Substitutions in a minibinder against a Lactobacillaceae TIM-barrel domain-containing protein

The target, a TIM-barrel domain-containing protein from Lactobacillaceae (possibly one domain of it): MHLAYATQTFKALTPYRKTVVAEAVNQGLPAQRPLFMHYPDDDGTYDIQYEYLFGRDLLVAPVYRPGKQAWSTYLPKDNWVHLWTGEHFTGGDTVEVQAPLGQMPVFYRADSAFASLFEKIGAKH

The starting 86-residue helical minibinder: QKKLTEKELWAKQAKEQEKEFDAFVDYFEKRAKEYAKNSSLSDDEIFILIAKEFFEAHPEFRENWTYFWILFAIALPKFVEYLAER

Structure prediction before any mutation:
């Protein structure tokens, strides 16, 4: 059952992934980006080792530390939406995110042209 | 003498990552249907087996592992958790 959702999710991301490719082609921007690339004036982004942007609009915070039960995620100042819960954050601070049952922290920018696509993906999980 | 600019390097990488990811999605879809017919395994177990099969057959894709892993965090968070313990 969840395997069908995974396939649908991979395919649903196609329009966003196409913009990521276009940015690499036209602007020389990598698909995986450090936070300071888009938030250079935010000193809090320069020490981040375990958070990355996928393109401009998705922030992914996979936790690599075994035994951790709560995950701290730094969000630069922006309008963020937690993909899985729909909760909004204005950033500029670290939030503690619970990762219930395989929900790694993923946030999208509320101002993204793809916000409706991301909202749909998160609602189906 | 064929030194790529930074822009050309990122463009080439992005195109290769997309080709490799499309190949994975096609493989995943086919194999998931086959496992669903022939196995009592859970969806998480089936996904892990399919991912292992694919990357064993395509060791060259390990250079793009981070790209796949980021996309898996969105679509298959249980697989990301499995990888994080290794």
């Amino acid at each position: 059952m969840h395997l069908a959702y995974a396939t649908q999710t991979f395919k649903a991301l196609t329009p966003y992934r196409k913009t990521v490719v276009a940015e690499a082609v036209n602007q020389g921007l990598p698909a995986q980006r450090p936070l300071f690339m888009h938030y250079p004036d935010d000193d809090g982004t320069y020490d981040i080792q375990y958070e990355y942007l996928f393109g401009r609009d998705l922030l992914v915070a996979p936790v690599y530390r075994p035994g951790k039960q709560a995950w701290s995620t730094y969000l630069p100042k922006d309008n963020w939406v937690h993909l899985w819960t729909g909760e909004h954050f204005t950033g500029g601070d670290t939030v503690e995110v619970q990762a219930p049952l395989g929900q790694m922290p993923v946030f999208y920018r509320a101002d993204s042209a793809f916000a409706s696509l991301f909202e749909k993906i998160g609602a189906k999980h | 003498q064929k030194k790529l600019t930074e822009k050309e390097l990122w463009a080439k990488q992005a195109k290769e990552q997309e080709k490799e990811f499309d190949a994975f999605v096609d493989y995943f879809e086919k194999r998931a249907k086959e496992y669903a017919k022939n196995s009592s395994l859970s969806d998480d177990e089936i996904f892990i087996l399919i991912a292992k099969e694919f990357f064993e057959a395509h060791p060259e894709f390990r250079e793009n592992w981070t790209y796949f892993w980021i996309l898996f965090a969105i679509a298959l968070p249980k697989f990301v958790e499995y990888l994080a313990e290794r």

The target site includes nonpolar residues on helices (L3, A6, F10, V21, V25), strands (F54, V60) and loops (W84, M104), alongside positively charged R17 and K18. All structures and binding effects here are model predictions, and experiments might show otherwise. Each candidate is made from the template, the best design so far. Initially this is the starting design, which cannot be placed reliably on the target.

Binder substitution F21→D, in helix 1, scores below the template and is dropped. It trades an aromatic ring for a short, charged side chain, but neither design has a dependable pose from which to explain the result.

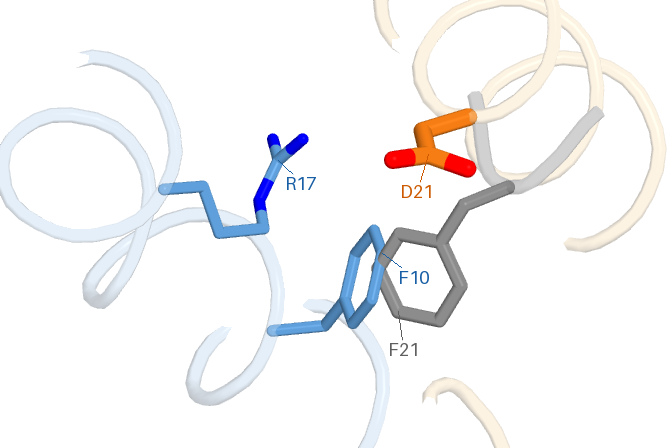
Binder F21→D, with the old side chain in gray, the new one in orange and target F10 and R17 in blue. Each close-up shows one of several predicted models, with close polar atoms joined by dashes; the text goes by what most predictions agree on, which may be fewer bonds.

V80→S, in binder helix 4, is predicted to bind more tightly and becomes the template. The design can now be placed on the target, although the small, polar serine makes no consistent contact that would explain the gain.

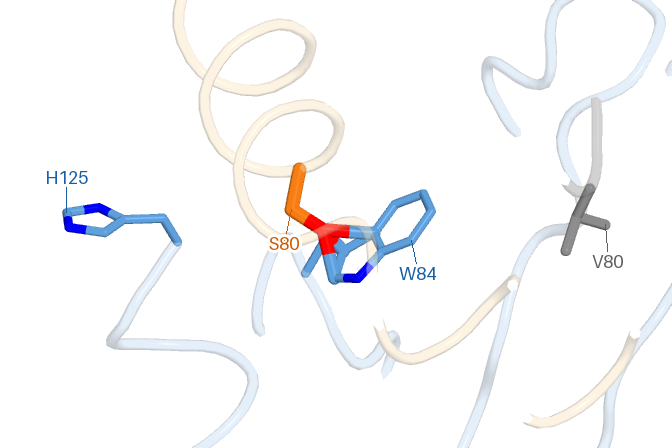
V80→S near target W84 and H125, with the old binder laid onto the new pose.

L76→F, in the loop between binder helices 3 and 4, is superior by the score and is kept. Neither side chain touches the target steadily, but binder P77 now meets target W84, and binder A84 meets target Y64. The ring may act indirectly by helping to position helix 4.

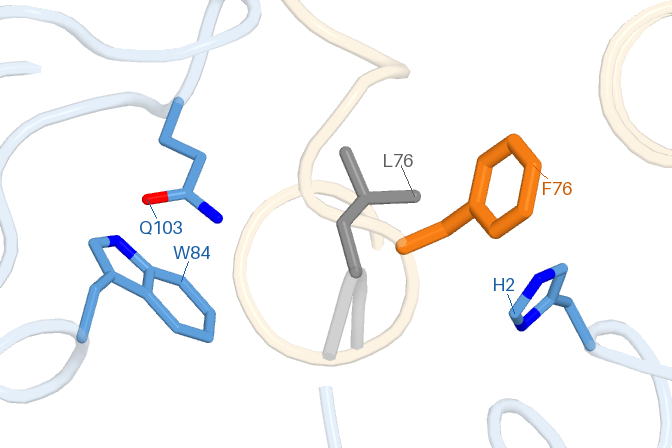
L76→F with target H2, W84 and Q103.

Together, binder A11→V, F47→W and A75→L score far below the template and are discarded. In the template, A11 rests on target V25, F47 on target L3, A6 and F10, and A75 on target A6, T9 and F10. With all three enlarged, the pose becomes uncertain. Crowding is plausible, though no single substitution can be blamed.

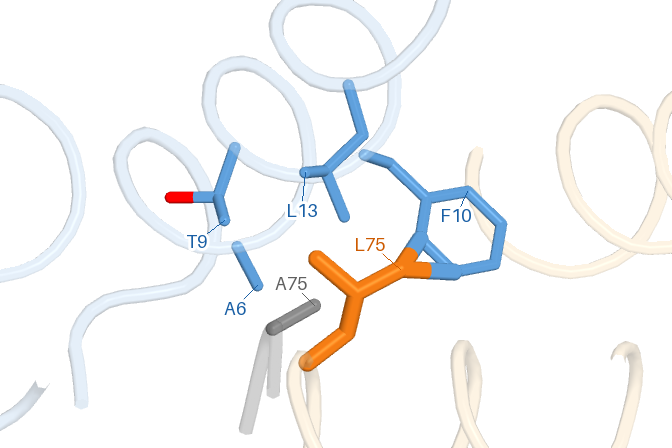
A75→L with target A6, T9, F10 and L13.

Binder I46→V, A75→V and P77→V have a strongly negative predicted effect, so the template stands. Beforehand, I46 touches target L3, A75 sits against the helix bearing target F10, and P77 meets target W84, Q103 and H125. Afterwards, no reliable pose remains. This candidate also enlarges A75, which hints at limited room there without isolating the cause.

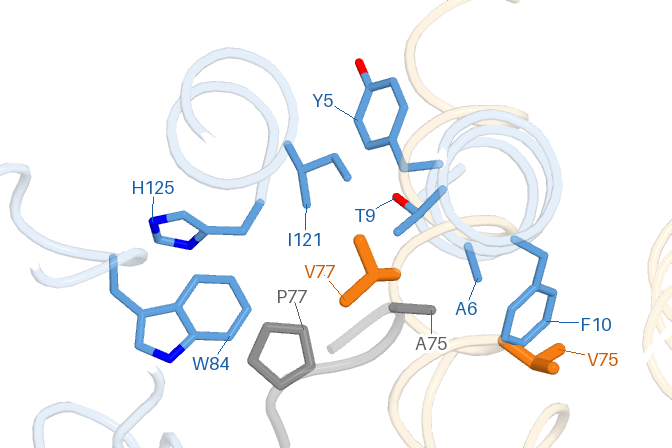
P77→V and A75→V laid onto the earlier pose, near target A6, T9, F10, W84 and H125.

The candidate with V25→A, F28→Y and I70→M is predicted to bind more weakly and is set aside. Binder A25 only grazes target F10, which valine covered. Binder Y28 hydrogen-bonds to the backbone of target L3 and still touches target A6, but gives up packing against target L3 and F10. Binder M70 keeps target Q32 and F54 but loses V60. Other contacts disappear too, suggesting that the hydrogen bond does not repay the lost nonpolar packing.

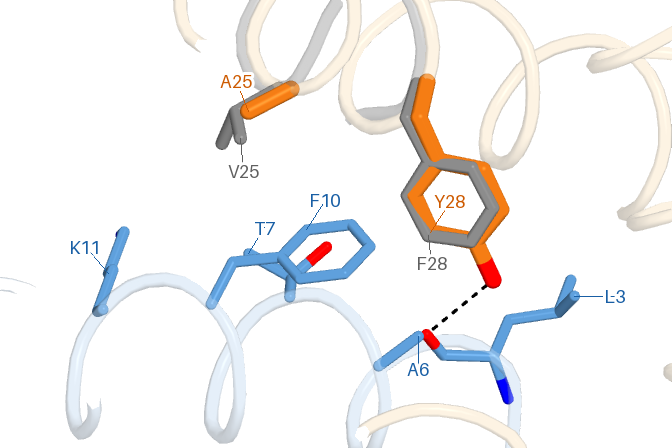
F28→Y and V25→A with target L3, A6, T7 and F10.

A84→L, in binder helix 4, scores about level with the template and is not kept. Both side chains lie against target Y64 and P66, so the extra bulk finds no new partner.

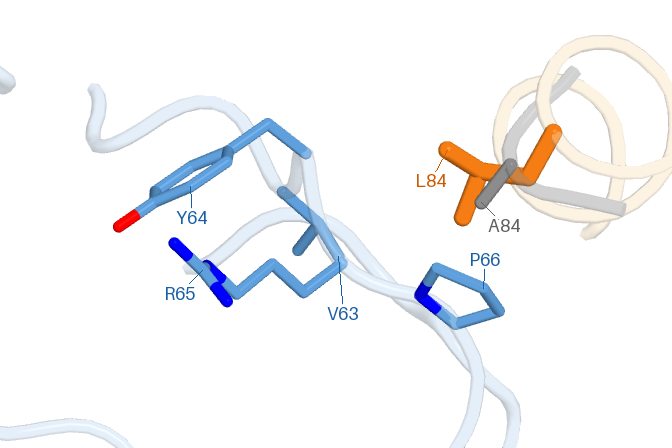
A84→L with target Y64 and P66.

A73→V, in binder helix 3, leaves predicted binding essentially unchanged, and the template stays. Alanine sits against target M104, whereas valine only brushes target M104 and W84, apparently an even trade.

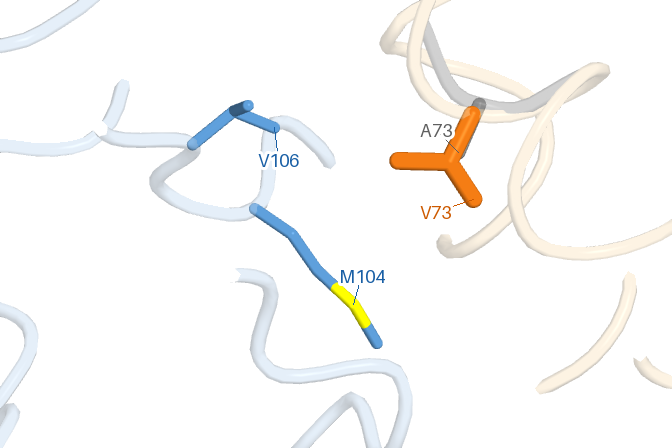
A73→V with target M104 and V106.

K78→V, near the start of binder helix 4, is predicted to diminish binding greatly and is dropped. Lysine skims target L101, while valine forms a backbone-to-backbone hydrogen bond with target G102. These contacts do not explain the loss, though a β-branched side chain may suit this turn poorly.

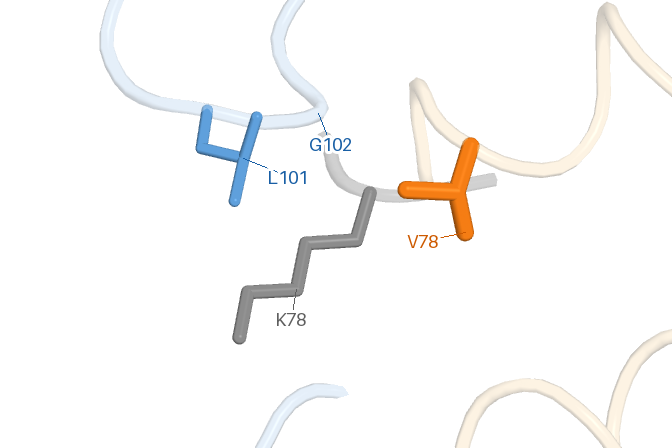
K78→V with target L101 and G102.

K78→P, at the same position, is predicted to boost binding and is carried forward. Proline touches target G102 only lightly, but binder D43 gains contact with target M1, and binder F76 with target H2 and A6. Valine also removed the charge, so backbone shape is the likelier cause: proline often fits the first turn of a helix and may steady the preceding loop.

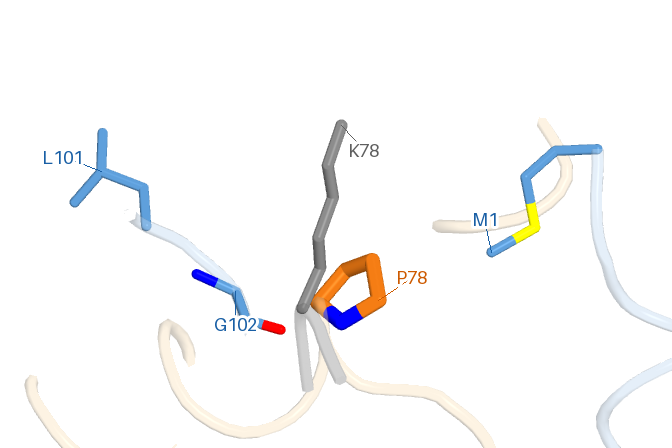
K78→P with target M1, L101 and G102.

Combining binder K15→R, E18→D and F47→I is inferior by the score, and none is kept. R15 settles on target V25, which lysine only brushed. D18 retains glutamate's contact with target V21, and adds salt bridges to target R17 and K18 and a backbone hydrogen bond to target R17. However, I47 exchanges target F10 for H2, and binder F76 loses target H2 and A6. Exposed charge pairs may be worth less than the packing given up.

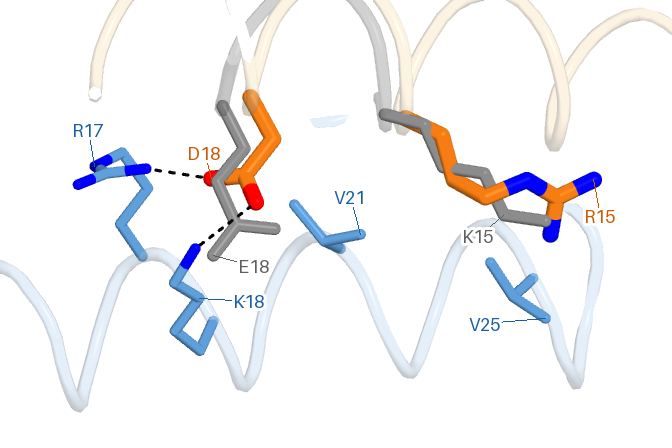
E18→D and K15→R with target R17, K18, V21 and V25.

E81→F, in binder helix 4, is predicted to bind far more weakly and is rejected. Glutamate lies at the fringe of target L101 and G102, and with phenylalanine the binder has no dependable placement. The ring may be too bulky beside this loop, or the lost charge may matter.

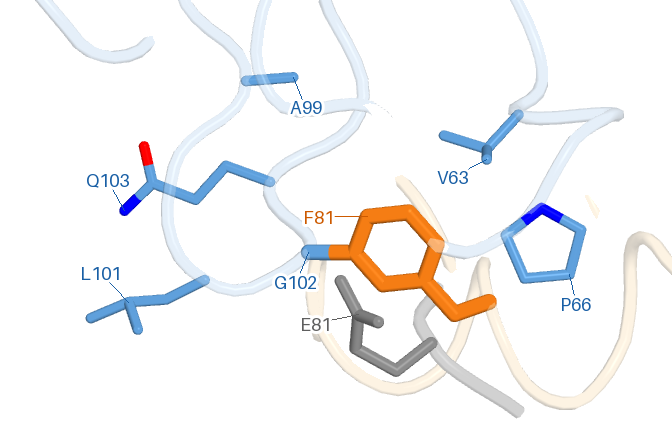
E81→F with target P66, L101, G102 and Q103.

Binder A32→S, F72→A and A73→V together score above the template and replace it. S32 reaches target L3, where alanine had no consistent contact. A72 largely gives up the ring's contact with target F10, and V73 keeps target M104. Elsewhere, binder W69, I74 and F76 gain target V60, V106 and L3 respectively, while binder D43 loses target M1 and binder I70 loses target V60. Helix 3 may be settling differently against the strands. A73→V alone was neutral on an earlier template, and the credit here belongs to the combination.

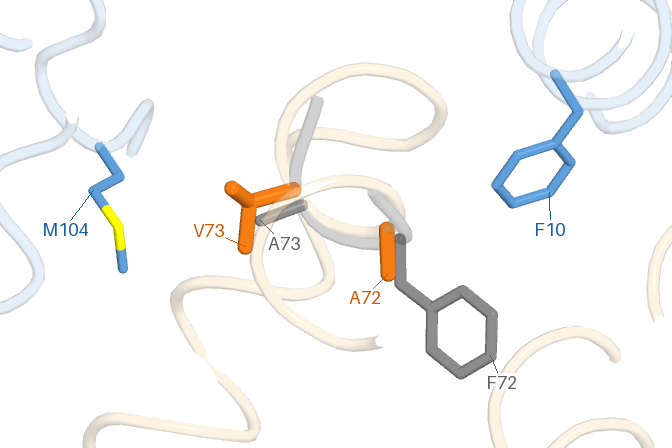
A73→V and F72→A with target F10 and M104.

For Q17→E, in binder helix 1, the predicted effect is strongly negative, so glutamine stays. Its light contact with target A31 and Q32 vanishes in the candidate, and binder K7 loses both its packing and its hydrogen bond with target N26. The added charge may shift helix 1, at a cost that a new salt bridge between binder E18 and target R17 does not offset.

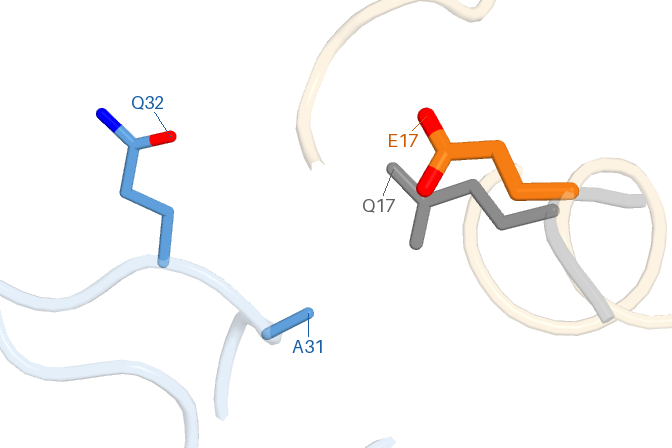
Q17→E with target A31 and Q32.

I70→T, in binder helix 3, scores below the template and is not adopted. Threonine keeps isoleucine's contact with target F54 and hydrogen-bonds to target Y52, but binder W69 and I74 lose target V60 and V106. A smaller, polar residue seems to support the surrounding nonpolar packing less well.

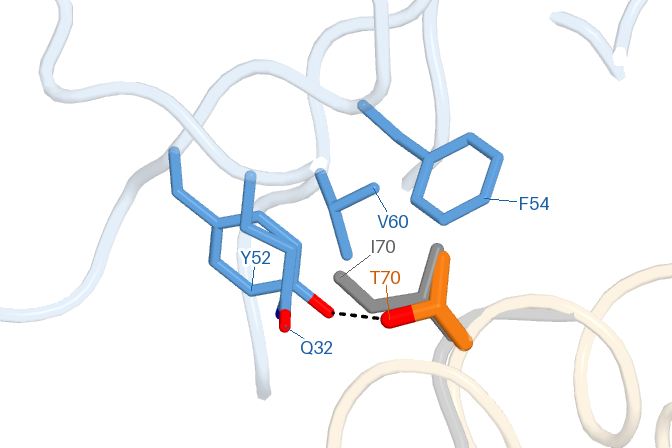
I70→T with target Q32, Y52, F54 and V60.

L71→F, also in binder helix 3, is far inferior by the score and is dropped. The ring keeps leucine's contacts with target R17 and F54 and adds target L13, while binder E18 gains a salt bridge to target R17. The added contacts do not account for the loss, though the larger ring may strain the fit.

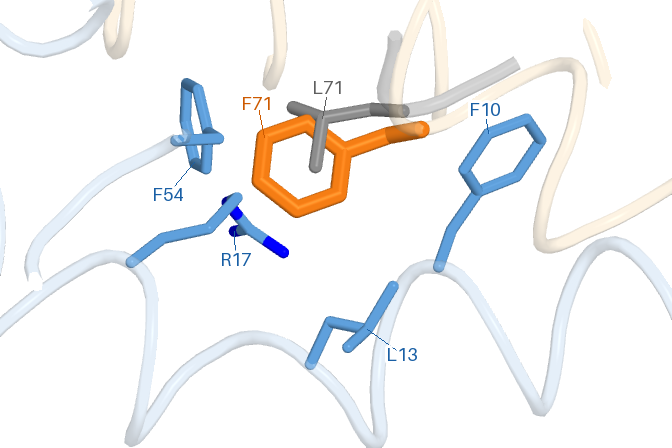
L71→F with target F10, L13, R17 and F54.

The best design carries A32→S, F72→A, A73→V, L76→F, K78→P and V80→S. It scores far above the start and has a confidently predicted interface, in which binder S80 now hydrogen-bonds to the backbone of target G102.

Its sequence: QKKLTEKELWAKQAKEQEKEFDAFVDYFEKRSKEYAKNSSLSDDEIFILIAKEFFEAHPEFRENWTYFWILAVIAFPPFSEYLAER

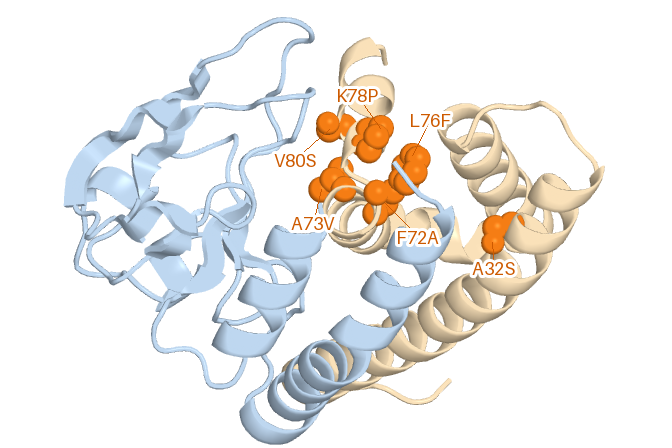
The final complex, with the target in pale blue, the binder in pale orange and the substituted side chains as orange spheres.

The predictions favor broad nonpolar coverage of this target. Binder F21, F24, V25, F28 and F47 gather around target F10, with F28, F47 and F76 also covering target L3. Binder W69, I70, L71 and I74 cover the strand residues, target Y52, F54, V60 and V106. At the edges, binder K7 hydrogen-bonds to the backbone of target N26, and acidic binder D22 and E29 pair with target R17 and K11. Many of these roles rest on modelled contacts alone.

Within the binder, the preferred side chains are isoleucine at 70, leucine at 71, phenylalanine at 76, proline at 78 and a small, polar serine at 80. Alanine at 72 and 75 is supported only by combined substitutions. The predictions disfavor negative charge at 17 or 21, phenylalanine at 71 or 81, valine at 78, and trading nonpolar packing for extra hydrogen bonds or salt bridges.